User: The target is a lipoprotein from Algoriphagus, possibly just one domain of it.

Target sequence: MKINYLVAFATMLVFSFSCQEKENPIQACGVENPVANLTWLNERVEELESTEFGRNYSYISEVLYQGQTLFMEGNCCPNCNSVFTYYDCQGNLFEDEIASTEVTENKLIWKSESSLCTVGE

Starting minibinder, 88 residues: GKKVKRYALVMIPKEKDEENTIDFEGRPGLMAYLPTAQKDGETEEEVVQKLAKRFLKIMKRRGYNTENVELYYKKEKEDEFKKFKLKQ

A model of the two together, with the target as the first chain:
Amino acid sequence: MKINYLVAFATMLVFSFSCQEKENPIQACGVENPVANLTWLNERVEELESTEFGRNYSYISEVLYQGQTLFMEGNCCPNCNSVFTYYDCQGNLFEDEIASTEVTENKLIWKSESSLCTVGE
Amino acid sequence: GKKVKRYALVMIPKEKDEENTIDFEGRPGLMAYLPTAQKDGETEEEVVQKLAKRFLKIMKRRGYNTENVELYYKKEKEDEFKKFKLKQ
């Protein structure tokens, strides 16, 4: 009995496991165009569009924090102190304190057509 | 629902900071807009207390003296600020 058959069989099993990809946490939201396709976020954007402050200064980004997708609401108000708010995929306030320097993969997903912000340009 | 609301909060700083303040009824005010998710059954007062604690923590981290400061808030769409006190 030759050891080569056992080695070849084990190699094929290892190759099968190597083809498995881990789910990317960003894919956990599973939604393209989240402003259109996440109901809570669509409603938030409509609320922001309904005010002069929201149209001029507000924006929303999709970000990665510790492997988790979050949505970051910010503003470019020139005389305001900047404060970011983070939401999970379900629209719940992400209650942990987040240093903005620990946030990665920032992708602007919304600002108004009339926005005065330069984010995303 | 868990609709997110935005509030403006103002603290009256104890020391002048002309570059970071607004004119707030003739006094310098440090203002920020803070969005929040109001939970079912949460009152406006409860939401504002949470936002105020977060706001003051941020201002303290940025170097402001936040002890016993005057605080004001309004909803984003309202014109007038209301004075309030931080509980605790």
């Amino acid at each position: 009995m030759k050891i080569n058959y056992l080695v070849a069989f084990a190699t094929m099993l290892v190759f099968s496991f190597s083809c498995q990809e881990k789910e990317n946490p960003i894919q956990a939201c599973g939604v393209e165009n989240p402003v259109a396709n996440l109901t809570w976020l669509n409603e938030r954007v409509e609320e922001l569009e309904s005010t002069e402050f929201g149209r001029n200064y507000s924006y929303i980004s999709e970000v990665l924090y510790q492997g988790q997708t979050l949505f970051m609401e910010g503003n470019c108000c020139p005389n305001c102190n900047s404060v970011f708010t983070y939401y999970d995929c379900q629209g719940n306030l992400f209650e942990d304190e987040i240093a903005s320097t620990e946030v990665t993969e920032n992708k602007l997903i919304w600002k108004s057509e009339s926005s005065l912000c330069t984010v995303g340009e | 629902g868990k609709k997110v609301k935005r509030y403006a909060l103002v603290m009256i700083p104890k020391e002048k900071d002309e570059e970071n303040t607004i004119d707030f009824e003739g006094r310098p005010g440090l203002m920020a807009y803070l969005p929040t998710a109001q939970k079912d059954g949460e009152t406006e007062e409860e939401v504002v207390q949470k936002l105020a604690k977060r706001f003051l923590k941020i201002m303290k981290r940025r170097g402001y003296n936040t002890e016993n400061v005057e605080l004001y808030y309004k909803k984003e769409k309202e014109d007038e600020f209301k004075k309030f006190k931080l509980k605790q």

What is the site like?

Advisor: It spans helical residues Arg44, Glu47 and Phe53, strand residues including Glu73, Thr85 and Tyr87, and loops bearing Asn79 to Val83, Leu93, Glu95 and Glu97. All structures and outcomes here are computed predictions, with no experiment to confirm them. Each round tests a swap in the binder against the incumbent, the best design so far.

User: What does tyrosine in place of Arg62, in the binder's helix, do?

Advisor: Predicted binding is reduced, so the starting design stays. Neither version has a reliable placement on the target, leaving no contacts to explain the result.

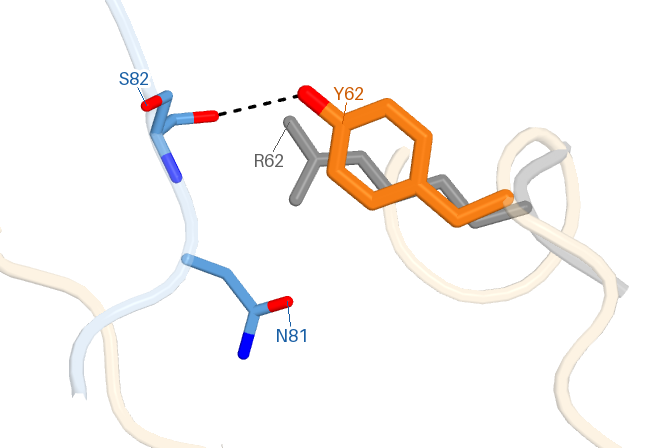
Tyrosine in place of Arg62 near target Asn81 and Ser82, with the old side chain gray, the new orange and target residues blue. Dashes in these pictures mark polar contacts in a single prediction; the description keeps to bonds found in a majority of the models.

User: And glutamate in place of Gln38, in a loop?

Advisor: Predicted binding is improved, and this becomes the incumbent. The start has no dependable pose to compare, and Glu38 makes no lasting target contact, so the cause is unclear.

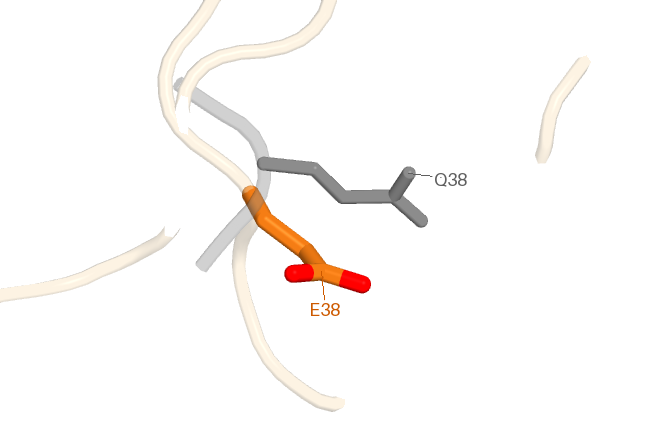
Glutamate in place of Gln38, with no target residue close enough to draw.

User: Arginine in place of Lys75, on a strand?

Advisor: Predicted binding is essentially unchanged, and Lys75 stays. Both side chains are positive, and neither engages the target consistently.

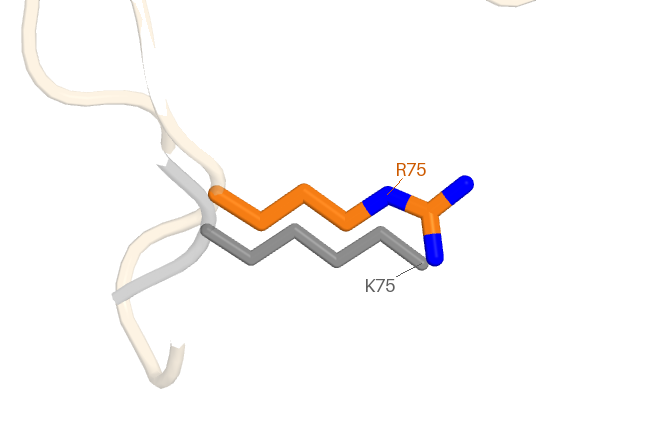
Arginine in place of Lys75, with no target residue nearby.

User: What about alanine in place of Gly1?

Advisor: The swap leaves predicted binding about level and is not kept. Glycine only grazes target Asn92 and alanine has no steady partner, so little seems at stake.

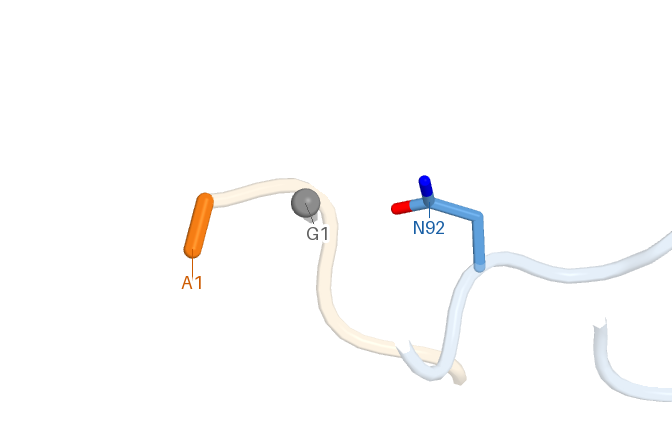
Alanine in place of Gly1, with target Asn92.

User: Tyrosine in place of Arg6, on the first strand?

Advisor: This is predicted to diminish binding, so Arg6 stays. Arginine forms a salt bridge with target Glu73 and a hydrogen bond to Thr85, despite lying near the positive Arg44. Tyrosine rests against all three and hydrogen-bonds to Glu73 and Tyr87. These contacts apparently cannot replace a positive charge beside an acidic patch.

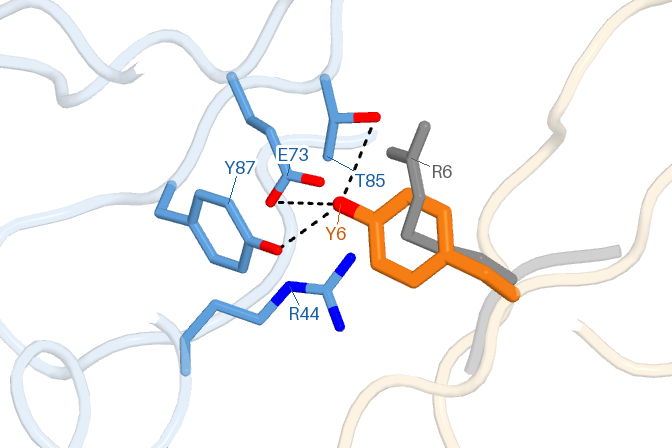
Tyrosine in place of Arg6, with target Arg44, Glu73, Thr85 and Tyr87.

User: Aspartate in place of Lys77, in a loop?

Advisor: Predicted binding is reduced, and the incumbent stands. Lysine lies against target Glu47 and forms a salt bridge with it. With aspartate the pose becomes uncertain, plausibly because that attraction is gone.

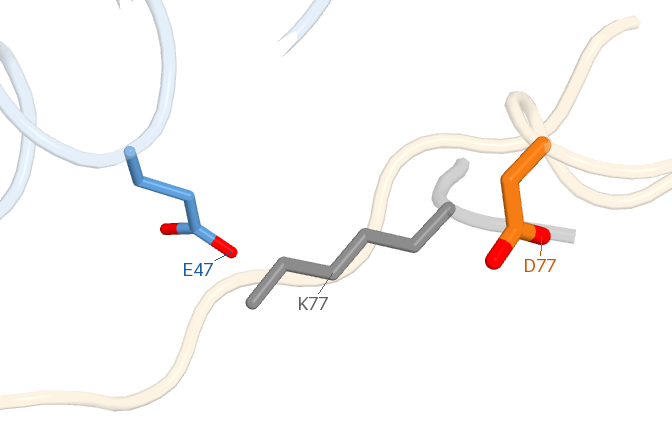
Aspartate in place of Lys77, with target Glu47.

User: Tyrosine in place of Arg61, in the helix?

Advisor: Predicted binding is about the same, so Arg61 remains. Its salt bridge with target Glu97 disappears and tyrosine finds no steady partner, suggesting that this bridge is dispensable.

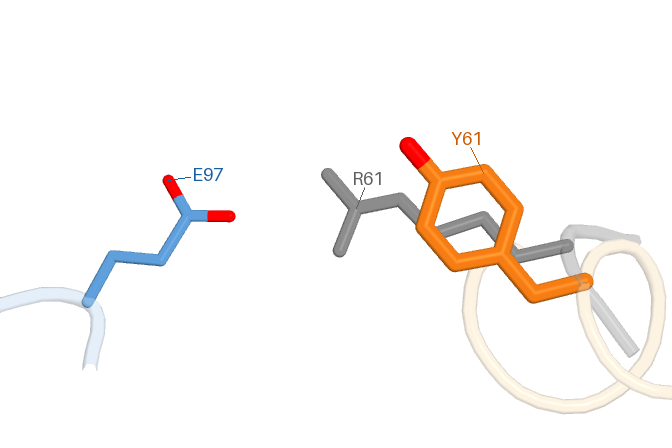
Tyrosine in place of Arg61, with target Glu97.

User: How does glycine in place of Lys77 fare?

Advisor: Predicted binding is sharply reduced, and the swap is dropped. Glycine has no side chain to meet target Glu47, and the binder's placement becomes unreliable. Added loop flexibility may compound the loss.

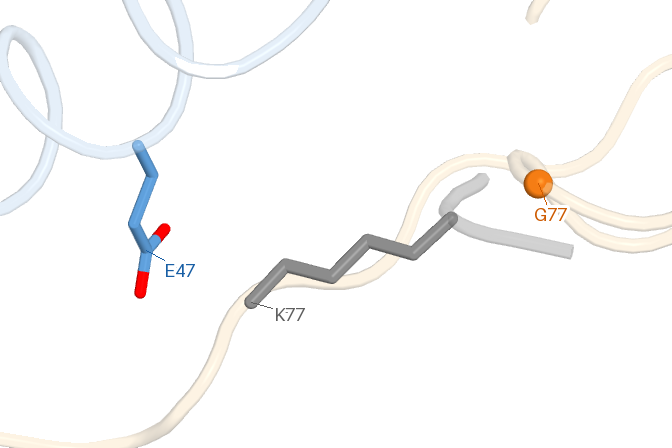
Glycine in place of Lys77, with target Glu47.

User: Aspartate in place of Glu76, in the same loop?

Advisor: It is predicted to diminish binding greatly, so Glu76 stays. Glutamate forms a salt bridge with target Arg44, though it sits near the negative Glu73. Aspartate keeps the charge but yields no trustworthy pose. Being one carbon shorter, it may lack the reach.

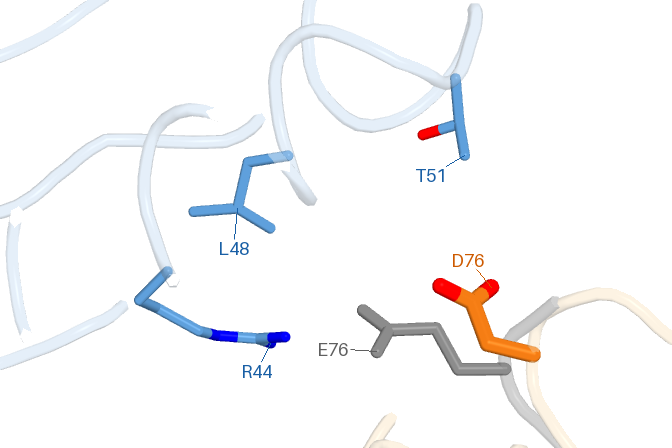
Aspartate in place of Glu76, with target Arg44, Leu48 and Thr51.

User: And tyrosine in place of Lys77?

Advisor: Predicted binding is reduced, and lysine is retained. Tyrosine holds no steady contact where lysine pairs with target Glu47. Acidic, tiny and aromatic replacements all lose ground, which points to the positive charge as what matters.

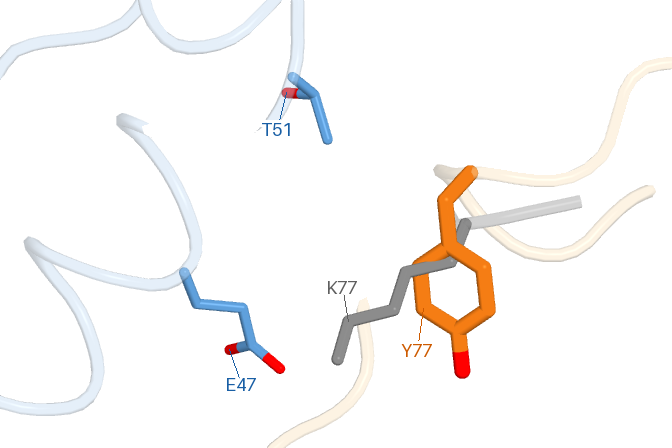
Tyrosine in place of Lys77, with target Glu47 and Thr51.

User: Alanine in place of Pro35, on the third strand?

Advisor: Predicted binding is greatly improved, making this the new incumbent. Proline presses against target Thr85 and Leu93, whereas alanine just brushes them and Glu95. Binder Ala32 now meets target Val83, and binder Arg6 trades its Glu73 bridge for contact with Arg44 and a hydrogen bond to Tyr87. Proline fits strands poorly, so alanine may let this one settle better.

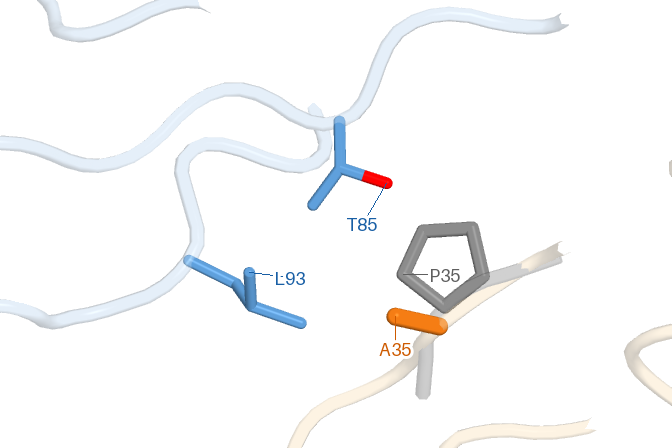
Alanine in place of Pro35, with target Thr85 and Leu93.

User: Glutamate in place of Lys85, in a loop?

Advisor: Predicted binding is effectively unchanged, so Lys85 stays. Neither residue has a lasting target contact. A hydrogen bond appears between binder Tyr64 and target Asn81, without evident benefit.

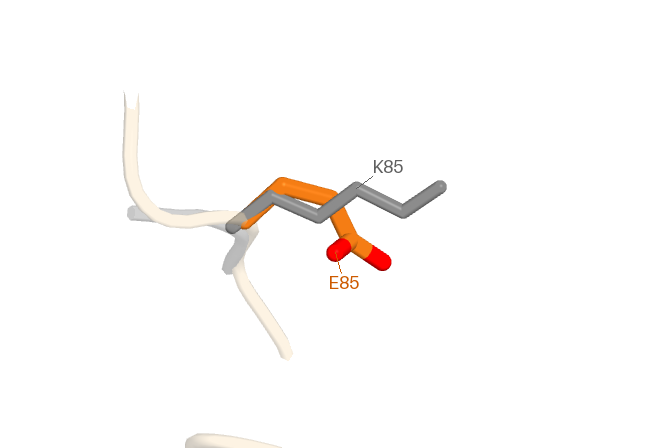
Glutamate in place of Lys85, with no target residue nearby.

User: Tyrosine in place of Arg54, in the helix?

Advisor: The swap is predicted to diminish binding and is set aside. Arginine forms a salt bridge with target Glu95, while tyrosine only skims Val83. New backbone hydrogen bonds from binder Glu18 and Glu19 to target Asn79 apparently fail to compensate.

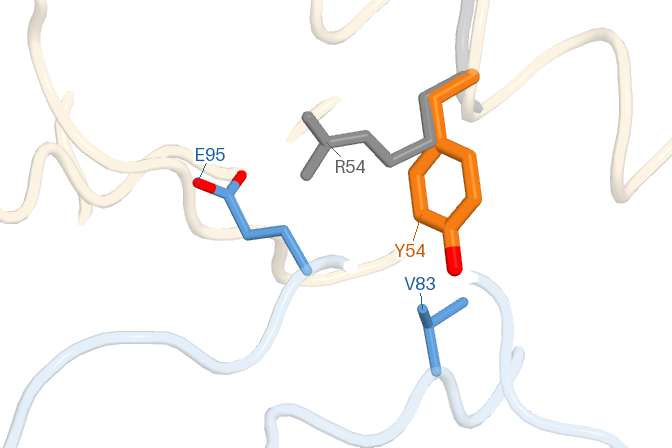
Tyrosine in place of Arg54, with target Val83 and Glu95.

User: What happens with alanine in place of Arg6?

Advisor: Predicted binding is much reduced, so Arg6 remains. In this incumbent, arginine lies along target Arg44, hydrogen-bonds to Tyr87 and forms a salt bridge with Glu47. Alanine scarcely reaches Arg44. Binder Ala37 and Arg54 also lose their links to target Glu95, as does Lys57 to Glu97, suggesting that Arg6 steadies the wider interface.

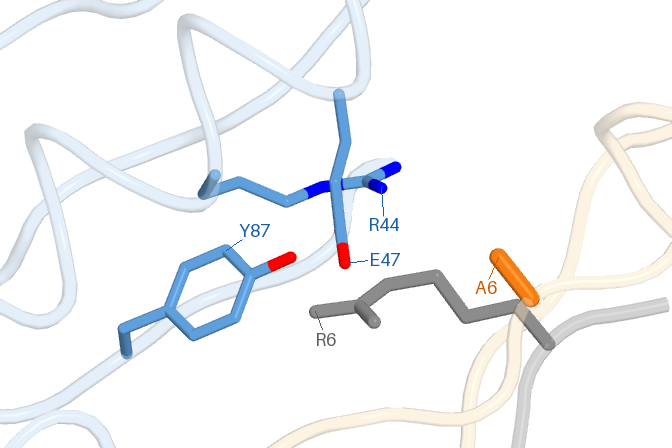
Alanine in place of Arg6, with target Arg44, Glu47 and Tyr87.

User: Glutamate in place of Asp17, in a loop?

Advisor: This is predicted to boost binding, and it becomes the incumbent. Neither residue contacts the target steadily, so the effect is probably indirect. Around target Asn81, binder Leu30 gains packing and Arg62 and Tyr64 gain hydrogen bonds, while Asn20 loses one.

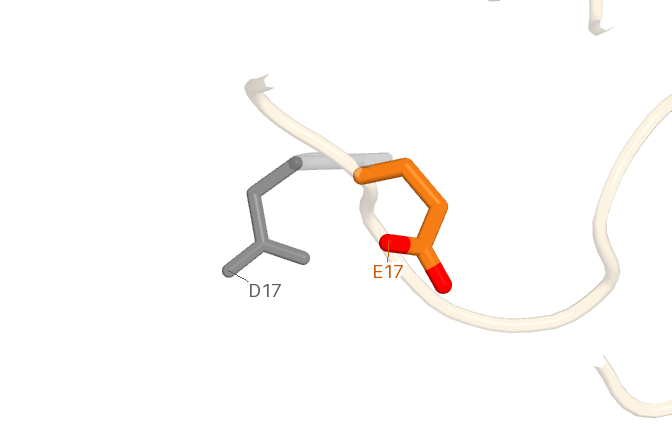
Glutamate in place of Asp17, with no target residue nearby.

User: Phenylalanine in place of Ala35?

Advisor: Predicted binding is strongly reduced, and Ala35 stays. Alanine lightly touches target Thr85, Leu93 and Glu95. The ring leans on Glu73 and Thr85, while binder Leu30 leaves target Asn81. Its bulk probably displaces the strand, so this position seems to suit something small and free of proline's constraint.

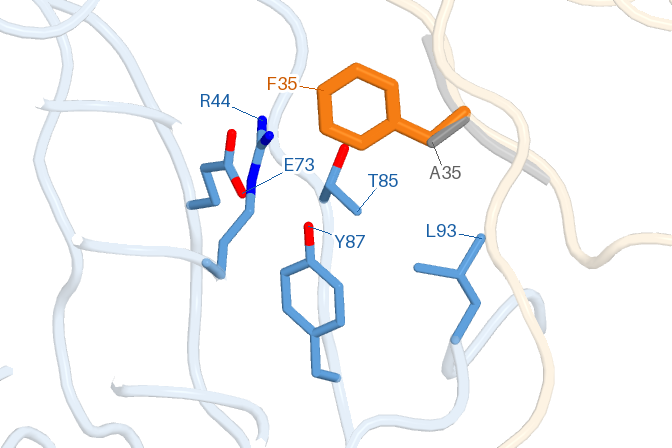
Phenylalanine in place of Ala35, with target Arg44, Glu73, Thr85, Tyr87 and Leu93.

User: Leucine in place of Ala32, on that strand?

Advisor: It is predicted to diminish binding severely, so Ala32 stays. Alanine sits against target Val83, and leucine spreads onto Asn81 and Ser82 as well. Binder Ile22, however, loses its packing and backbone hydrogen bond with target Asn79, and Leu30 parts from Asn81. Leucine likely wedges this target loop away.

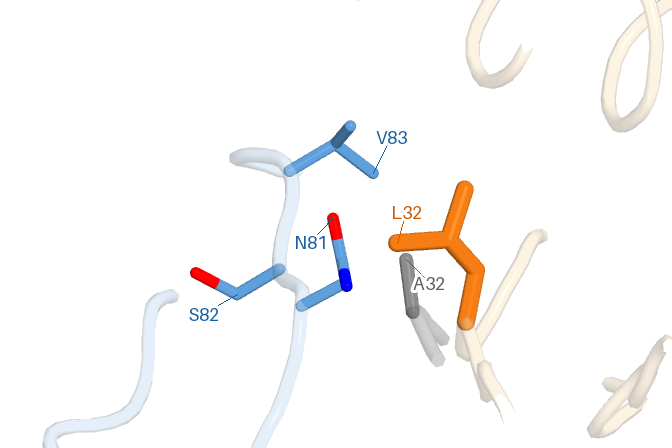
Leucine in place of Ala32, with target Asn81, Ser82 and Val83.

User: Which design is best overall?

Advisor: The one with glutamate in place of Asp17, alanine in place of Pro35 and glutamate in place of Gln38. Predicted binding is greatly improved over the start, and the modelled interface is confident.

Final sequence: GKKVKRYALVMIPKEKEEENTIDFEGRPGLMAYLATAEKDGETEEEVVQKLAKRFLKIMKRRGYNTENVELYYKKEKEDEFKKFKLKQ

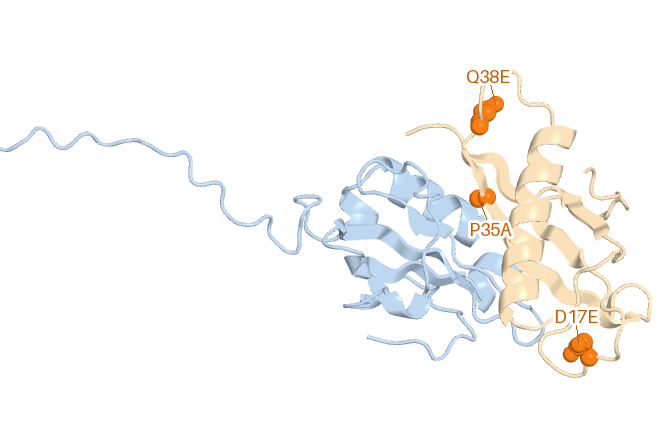
The final complex, with the target pale blue, the binder pale orange and side chains that differ from the start as orange spheres.

User: So what does this target want from a binder?

Advisor: The predictions favor long, charged side chains at particular binder positions: Arg6 near target Arg44 and Tyr87, Glu76 paired with Arg44, Lys77 with Glu47, and Arg54 with Glu95. They also favor small residues at binder positions 32 and 35, facing target Val83 and Thr85. Glutamate is preferred at 17 and 38, apparently indirectly.

In the final model, binder Thr21 and Ile22 pair backbone to backbone with target Asn79, and Met31 does so with Asn81. Binder Val4, Tyr33 and Ile58 cover target Leu93, Phe53 and Val83 respectively, though no round tests any of these positions.

The predictions argue against bulk at binder positions 32 and 35, proline at 35, a shorter acid at 76, and removing the positive charge at 6, 54 or 77.